Antibody Fv variants against a bacterial DUF1161 protein

The target is a bacterial DUF1161 domain-containing protein: MKKFILAVGLLSLAGSALAAGKPCEELKAEIAAKLDAKGVSGYSLEIVDKGAAAGGKIVGKCEGGAKVIVYKK

The starting Fv, numbered sequentially along each chain, is: VH: QVQLVQSGAEVKKPGSSVKVSCKASGGTSYISVISWVRQAPGQGLEYLGWIFSSLDEKKYNEKFKGRVTITADKSTSTAYMELSSLRSEDTAVYYCAREDLPSTESIKEKMYWGQGTMVTVSS VL: DVVMTQSPLSLPVTLGQPASISCRSSQSLVDSGGNIGLYWFQQRPGQSPRRLIYKGSNRDSGVPDRFSGSGSGTDFTLKISRVEAEDVGVYYCMQGYQVPYTFGQGTKLEIK

Folding the sequences together gives this model.
Amino acid sequence: MKKFILAVGLLSLAGSALAAGKPCEELKAEIAAKLDAKGVSGYSLEIVDKGAAAGGKIVGKCEGGAKVIVYKK
Amino acid sequence: QVQLVQSGAEVKKPGSSVKVSCKASGGTSYISVISWVRQAPGQGLEYLGWIFSSLDEKKYNEKFKGRVTITADKSTSTAYMELSSLRSEDTAVYYCAREDLPSTESIKEKMYWGQGTMVTVSS
Amino acid sequence: DVVMTQSPLSLPVTLGQPASISCRSSQSLVDSGGNIGLYWFQQRPGQSPRRLIYKGSNRDSGVPDRFSGSGSGTDFTLKISRVEAEDVGVYYCMQGYQVPYTFGQGTKLEIK
Repeated sequence: MKKFILAVGLLSLAGSALAAGKPCEELKAEIAAKLDAKGVSGYSLEIVDKGAAAGGKIVGKCEGGAKVIVYKK
Repeated sequence: QVQLVQSGAEVKKPGSSVKVSCKASGGTSYISVISWVRQAPGQGLEYLGWIFSSLDEKKYNEKFKGRVTITADKSTSTAYMELSSLRSEDTAVYYCAREDLPSTESIKEKMYWGQGTMVTVSS
Repeated sequence: DVVMTQSPLSLPVTLGQPASISCRSSQSLVDSGGNIGLYWFQQRPGQSPRRLIYKGSNRDSGVPDRFSGSGSGTDFTLKISRVEAEDVGVYYCMQGYQVPYTFGQGTKLEIK
């Protein structure tokens, strides 16, 4: 079991140069955990380049908007 | 930042249906959970069900399965709860509540509530 | 359905004193990942409910730090370190572990 602990620390001053997005695998895991907690099954989540999604529904944006997470069932 | 505004109070006869709307303004996320909760006069809270607003995923409290339908229209940022075959025991204030899932950086954990919609079922 | 039992059901408290509300579930609310599916809500007179605590011990944004949640397994506690006049209302625990989500009966907090 892997504990996923997000550091709760808000730097209101000039955050890191790429603090605009979280890593896609991190966001995907968070979305999956929420779906699983609600009892949703039989879905897939796929990380794709922005604009490359074919079918499914966009449920997240990550890595500064360069990639999106696509939900399919 | 998010505000949820529900439709107005309704008076209904037994056997009819009611559809309560819940419109969100402010804030956006790719994915939100909209929950419906009711409270009979002088009583506690009772959970009816939820929907992921942008997905075709929903669950109902089995006590209400067959009578409750929860839907969402992302284009108008509005969720709906319809309760059919109304009984006097369905007299309650109906609340919608929303929580957004992370869709980009820095989404604060917060749950937003509508003002409630009184539904009175009487003959 | 998971049964949620609160105690006490009525809680008169002197201003500035601590308050403690207990909640017990009919089954464990801890998932395989260690996440706690227990939530606390406040409903002030004439108002909509407001979530105070999510996942056992985390405060919602804007909730004062005098509110704290604790507990594990089947036993959970909401504490208010110093009760203020604005804390009057009914407090509910809820399990969000298993559908249908279920609430405790509520605890009415009053200033004596």

All structures here are computed rather than measured, so read every effect on binding as a prediction.

Round 1. Once heavy E105S/light G37W is in the sequence, predicted affinity is higher. Heavy Glu105 in CDR-H3 only grazes target Ala20 and Gly21, and serine makes no lasting contact. In CDR-L1, light Trp37 lies against helical target residues Ala33, Lys34 and Ala37, where glycine offers nothing. The added ring is a likely source of the gain, though neither edit is tested alone. Both carry forward into the current lead.

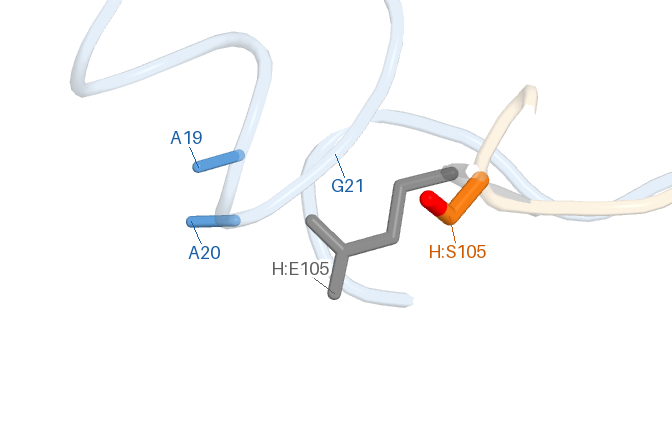
Heavy E105S near target Ala19, Ala20 and Gly21, with the old side chain gray, the new one orange and target residues blue. In every panel, a dashed line is a polar contact in that particular model; the text counts only contacts that most of the models share.

Round 2. With light G96N in place, the binder is expected to bind the target worse. Asparagine at this CDR-L3 position merely brushes target Ala37 and Lys38, much as glycine brushes Ala37, while light Trp37 loses its packing against target Lys34. The added side chain may disturb its surroundings for little return.

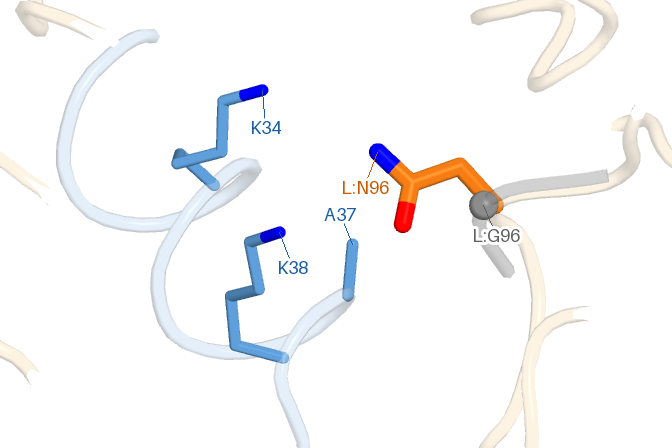
Light G96N with target Lys34, Ala37 and Lys38.

Round 3. In this model, heavy P102L/light Y97F appears to leave the binder far worse at binding the target. Heavy Pro102 in CDR-H3 rests against target Leu27, Glu30 and Lys34, whereas leucine only skims target Val59. Light residue 97 hardly reaches target Ala37 with either ring, so suspicion falls mainly on the lost proline.

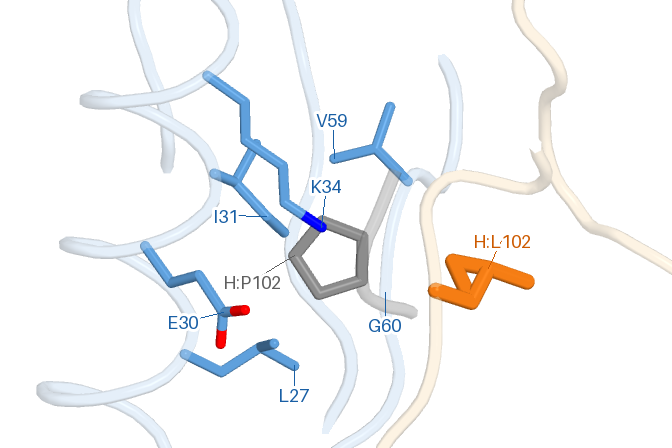
Heavy P102L with target Leu27, Glu30, Lys34 and Val59.

Round 4. The heavy T104S substitution enhances predicted affinity for the target. Threonine at this CDR-H3 position leans on target Lys61. Serine instead hydrogen-bonds to that residue's backbone, contacts target Cys62 and forms a backbone-to-backbone hydrogen bond with target Lys22. Dropping the methyl group may let this version of the loop settle closer. The edit joins the current lead.

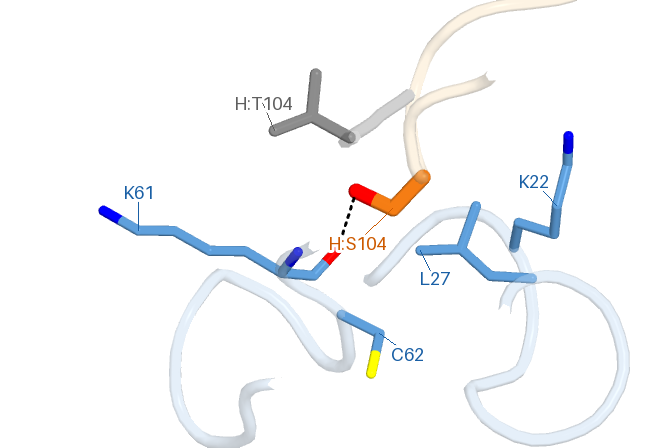
Heavy T104S with target Lys22, Lys61 and Cys62.

Round 5. Once heavy W50D/E57M is introduced, affinity is predicted to be far lower. In the current lead's CDR-H2, heavy Trp50 covers target Lys38 and Val40, while heavy Glu57 hydrogen-bonds to target Tyr71 and forms a salt bridge with target Lys73. The variant cannot be placed reliably, so blaming the lost ring or these polar bonds remains an inference.

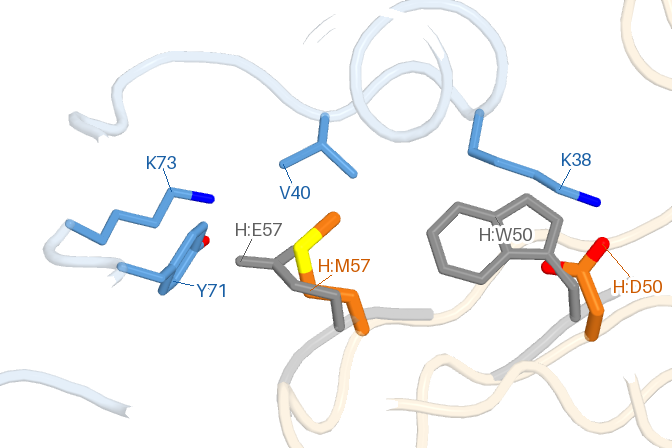
Heavy W50D/E57M with target Lys38, Val40, Tyr71 and Lys73.

Round 6. With heavy P102S in place, modelled binding is far worse. Serine hydrogen-bonds to the backbone of target Val59 but gives up proline's contacts with target Glu30 and Ile31. Heavy Glu99 also loses its salt bridge to target Lys34. This single edit suggests that the rigid, nonpolar ring both fits the helix and shapes CDR-H3.

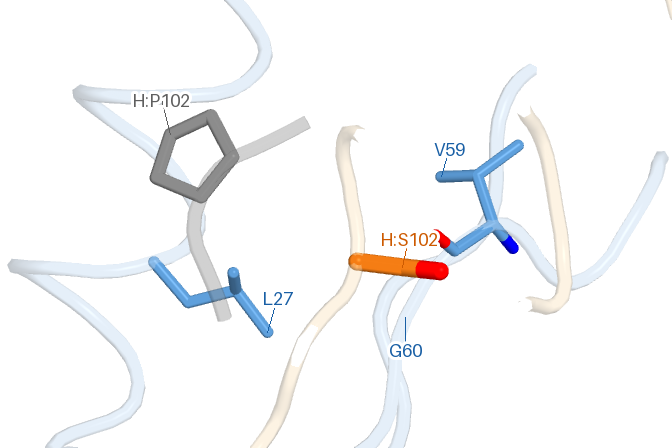
Heavy P102S with target Leu27, Val59 and Gly60, the old binder overlaid on the new pose.

Round 7. In this model, heavy L101W/S104D leaves the binder about as good at binding as the current lead. Heavy Leu101 touches target Ile31 and Lys34, while tryptophan spans target Lys34, Leu35 and Lys38. Heavy Asp104 sits against target Lys61 without serine's hydrogen bonds. The pose shifts, and gains and losses may cancel. Neither edit is kept.

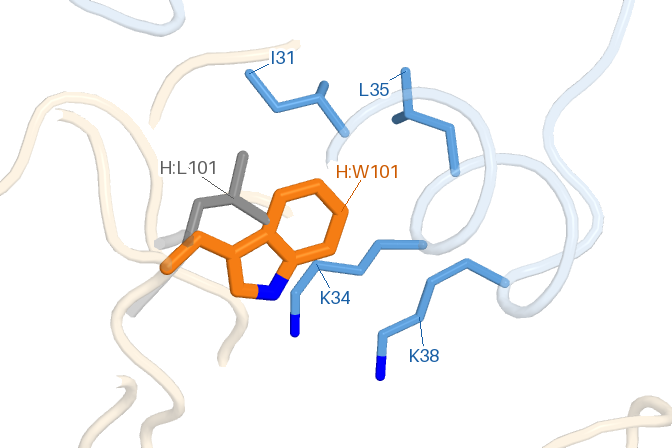
Heavy L101W with target Ile31, Lys34, Leu35 and Lys38, the old binder overlaid on the new pose.

Round 8. The heavy Y30Q/E109Y pair reduces predicted affinity. Heavy residue 30 in CDR-H1 has no stable target contact before or after. Heavy Glu109 in CDR-H3, however, forms a salt bridge with target Lys34, and tyrosine only grazes target Lys22 and Glu30. Losing that charge pair may contribute, as may the lost backbone bond between heavy Ser104 and target Lys22.

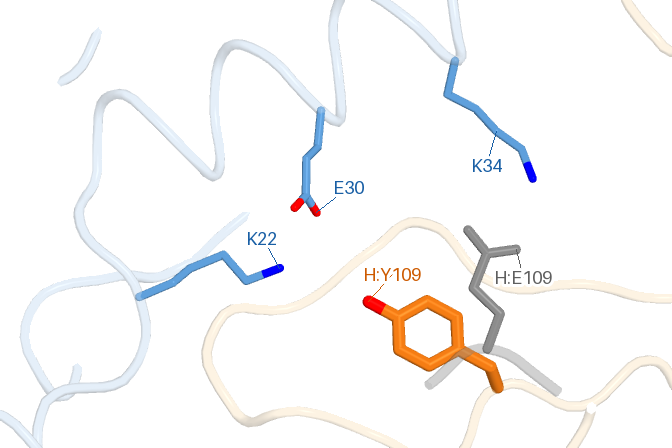
Heavy E109Y with target Lys22, Glu30 and Lys34.

Round 9. Once heavy Y30R/P102E is in the sequence, computed affinity is far lower. Heavy Arg30, like the tyrosine, finds no steady partner. Heavy Glu102 trades proline's helix packing for a hydrogen bond to the backbone of target Gly60, and heavy Glu99 again parts from target Lys34. As in round 6, a polar contact seems a poor exchange for the ring.

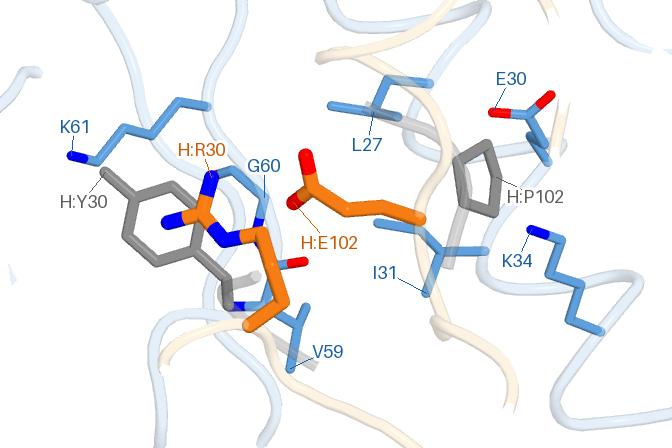
Heavy Y30R/P102E with target Glu30, Ile31, Lys34 and Gly60.

Round 10. With heavy E57V in place, the binder is predicted to bind far worse. Valine preserves the packing against target Val40 but can neither hydrogen-bond to target Tyr71 nor pair with target Lys73. Neighbouring heavy Asp56 also loses its salt bridge to target Lys57. The carboxylate therefore seems to be what matters at heavy 57.

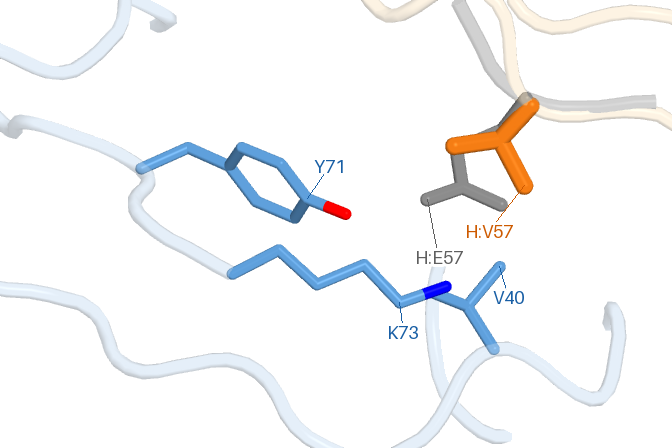
Heavy E57V with target Val40, Tyr71 and Lys73.

Round 11. In this model, heavy K59V/E99V appears to leave the binder much poorer at binding. In the current lead, heavy Lys59 in CDR-H2 lies against target Gly39, and heavy Glu99 in CDR-H3 forms salt bridges with target Lys34 and Lys38. Valine cannot balance those charges, which is a plausible cause, but no trustworthy pose emerges and the two effects cannot be separated.

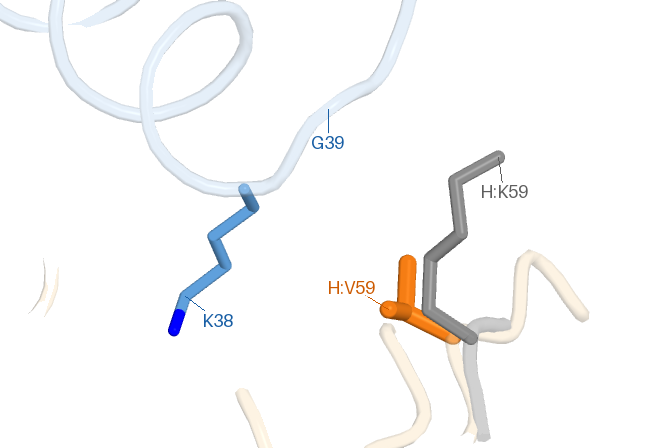
Heavy K59V with target Lys38 and Gly39, the variant overlaid on the earlier design's pose.

Round 12. The heavy L55P/P102L pair sharply reduces predicted affinity. It removes heavy Leu55 in CDR-H2, which nestles against target Lys57, Val59 and Tyr71, along with the proline that meets the target helix. The variant's placement is too uncertain to assign contacts. Since other variants lacking heavy Pro102 fare as badly, the cost of heavy L55P itself is unknown.

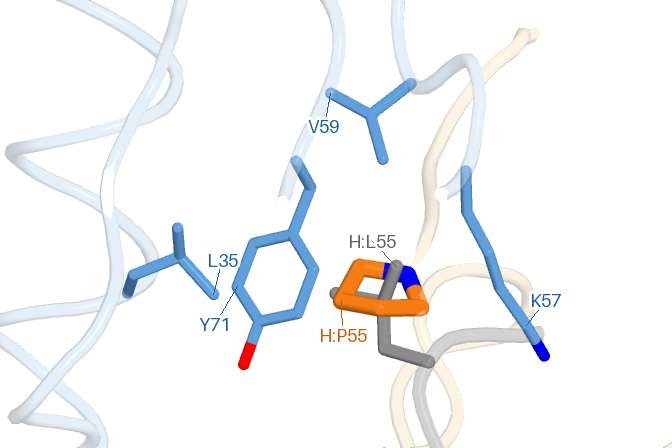
Heavy L55P with target Leu35, Lys57, Val59 and Tyr71.

Round 13. Once heavy S105P/light Y101D is in the sequence, affinity is expected to be higher. Where serine has no stable contact, heavy Pro105 fits against target Lys22, Leu27 and Cys62. In CDR-L3, light Tyr101 hydrogen-bonds to the backbone of target Ala37 and leans on target Lys38, whereas aspartate forms a salt bridge with that lysine. The new packing, the charge pair or both apparently outweigh the loss of heavy Ser104's hydrogen bonds. Both edits enter the current lead.

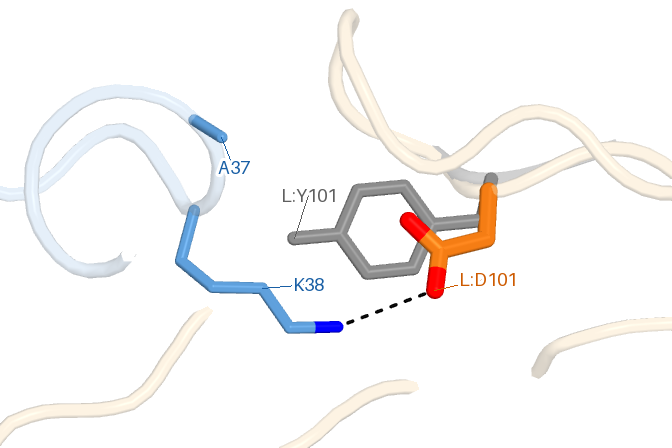
Light Y101D with target Ala37 and Lys38.

Round 14. With heavy S104Y in place, predicted binding is about the same. Serine and tyrosine both rest against target Lys61. With serine's hydrogen bonds already gone, side-chain size seems to matter little here. The current lead keeps serine.

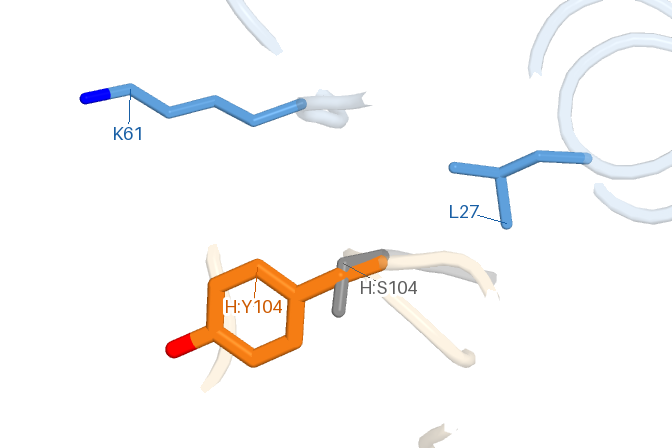
Heavy S104Y with target Leu27 and Lys61.

Round 15. In this model, heavy F52I/S104T appears to leave the binder better at binding the target. The edited residues' own contacts do not explain this. Heavy Phe52 in CDR-H2 covers target Leu35, Lys38 and Val40, isoleucine scarcely reaches Leu35, and heavy residue 104 stays against target Lys61. Neighbours may fit better instead: heavy Tyr47 in the framework gains a hydrogen bond to target Lys38, heavy Leu55 meets target Leu35, and heavy Pro105 meets target Pro23. Both edits are kept.

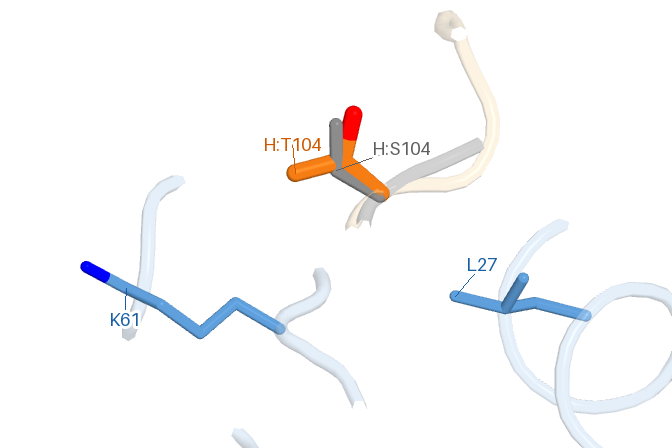
Heavy S104T with target Leu27 and Lys61.

Round 16. The heavy E99D/S103I pair lowers predicted affinity. Heavy Asp99 retains the salt bridge to target Lys34, and heavy Ile103 retains the backbone hydrogen bond with target Lys61. The cost may be indirect, since light Tyr39 loses its hydrogen bond to target Lys34 and light Lys55 loses its salt bridge to target Glu30. Neither edit is kept.

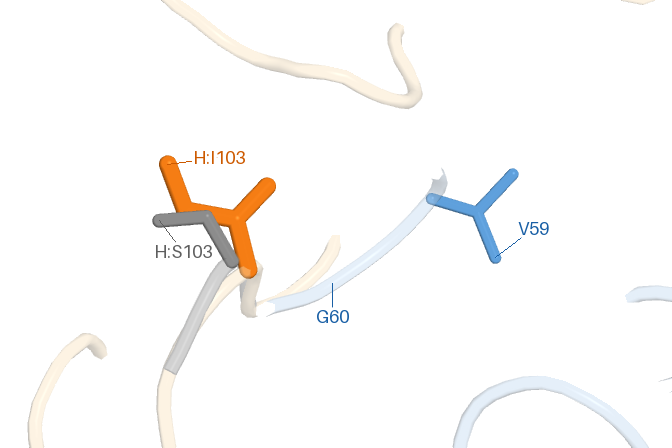
Heavy S103I with target Val59 and Gly60.

The design from round 15 ranks best overall and is predicted to bind far better than the start. Its net edits are heavy F52I/E105P and light G37W/Y101D, giving: VH: QVQLVQSGAEVKKPGSSVKVSCKASGGTSYISVISWVRQAPGQGLEYLGWIISSLDEKKYNEKFKGRVTITADKSTSTAYMELSSLRSEDTAVYYCAREDLPSTPSIKEKMYWGQGTMVTVSS VL: DVVMTQSPLSLPVTLGQPASISCRSSQSLVDSGGNIWLYWFQQRPGQSPRRLIYKGSNRDSGVPDRFSGSGSGTDFTLKISRVEAEDVGVYYCMQGYQVPDTFGQGTKLEIK

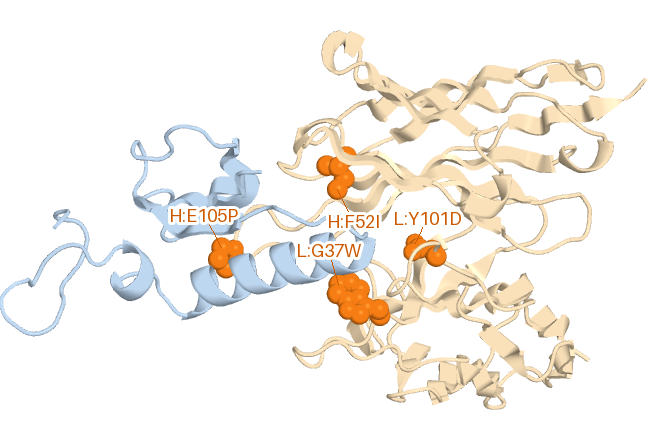
The final complex, with the target pale blue, the binder pale orange and side chains that differ from the start as orange spheres.

The predictions favor acidic side chains facing the target's lysines: heavy Glu57 at target Lys73 and nearby Tyr71, heavy Glu99 at target Lys34, and light Asp101 at target Lys38. They also favor rings against the target's helical surface, with heavy Pro102 and Pro105 around target Leu27 and light Trp37 over target Ala33, Lys34 and Ala37. Single edits support heavy Glu57 and Pro102, while the others rest on paired edits and contacts.

In the best model, heavy Trp50 adds aromatic packing against target Lys38 and Val40, and heavy Leu55 adds nonpolar contact with target Leu35 and Tyr71. Heavy Tyr30 and the backbone of heavy Ser103 hold the target strand around Lys61. Heavy 104 appears tolerant once heavy Pro105 is present, and heavy 52 need not be aromatic. The predictions argue against replacing heavy Pro102, even for a new hydrogen bond, and against exchanging lysine-facing carboxylates for uncharged side chains.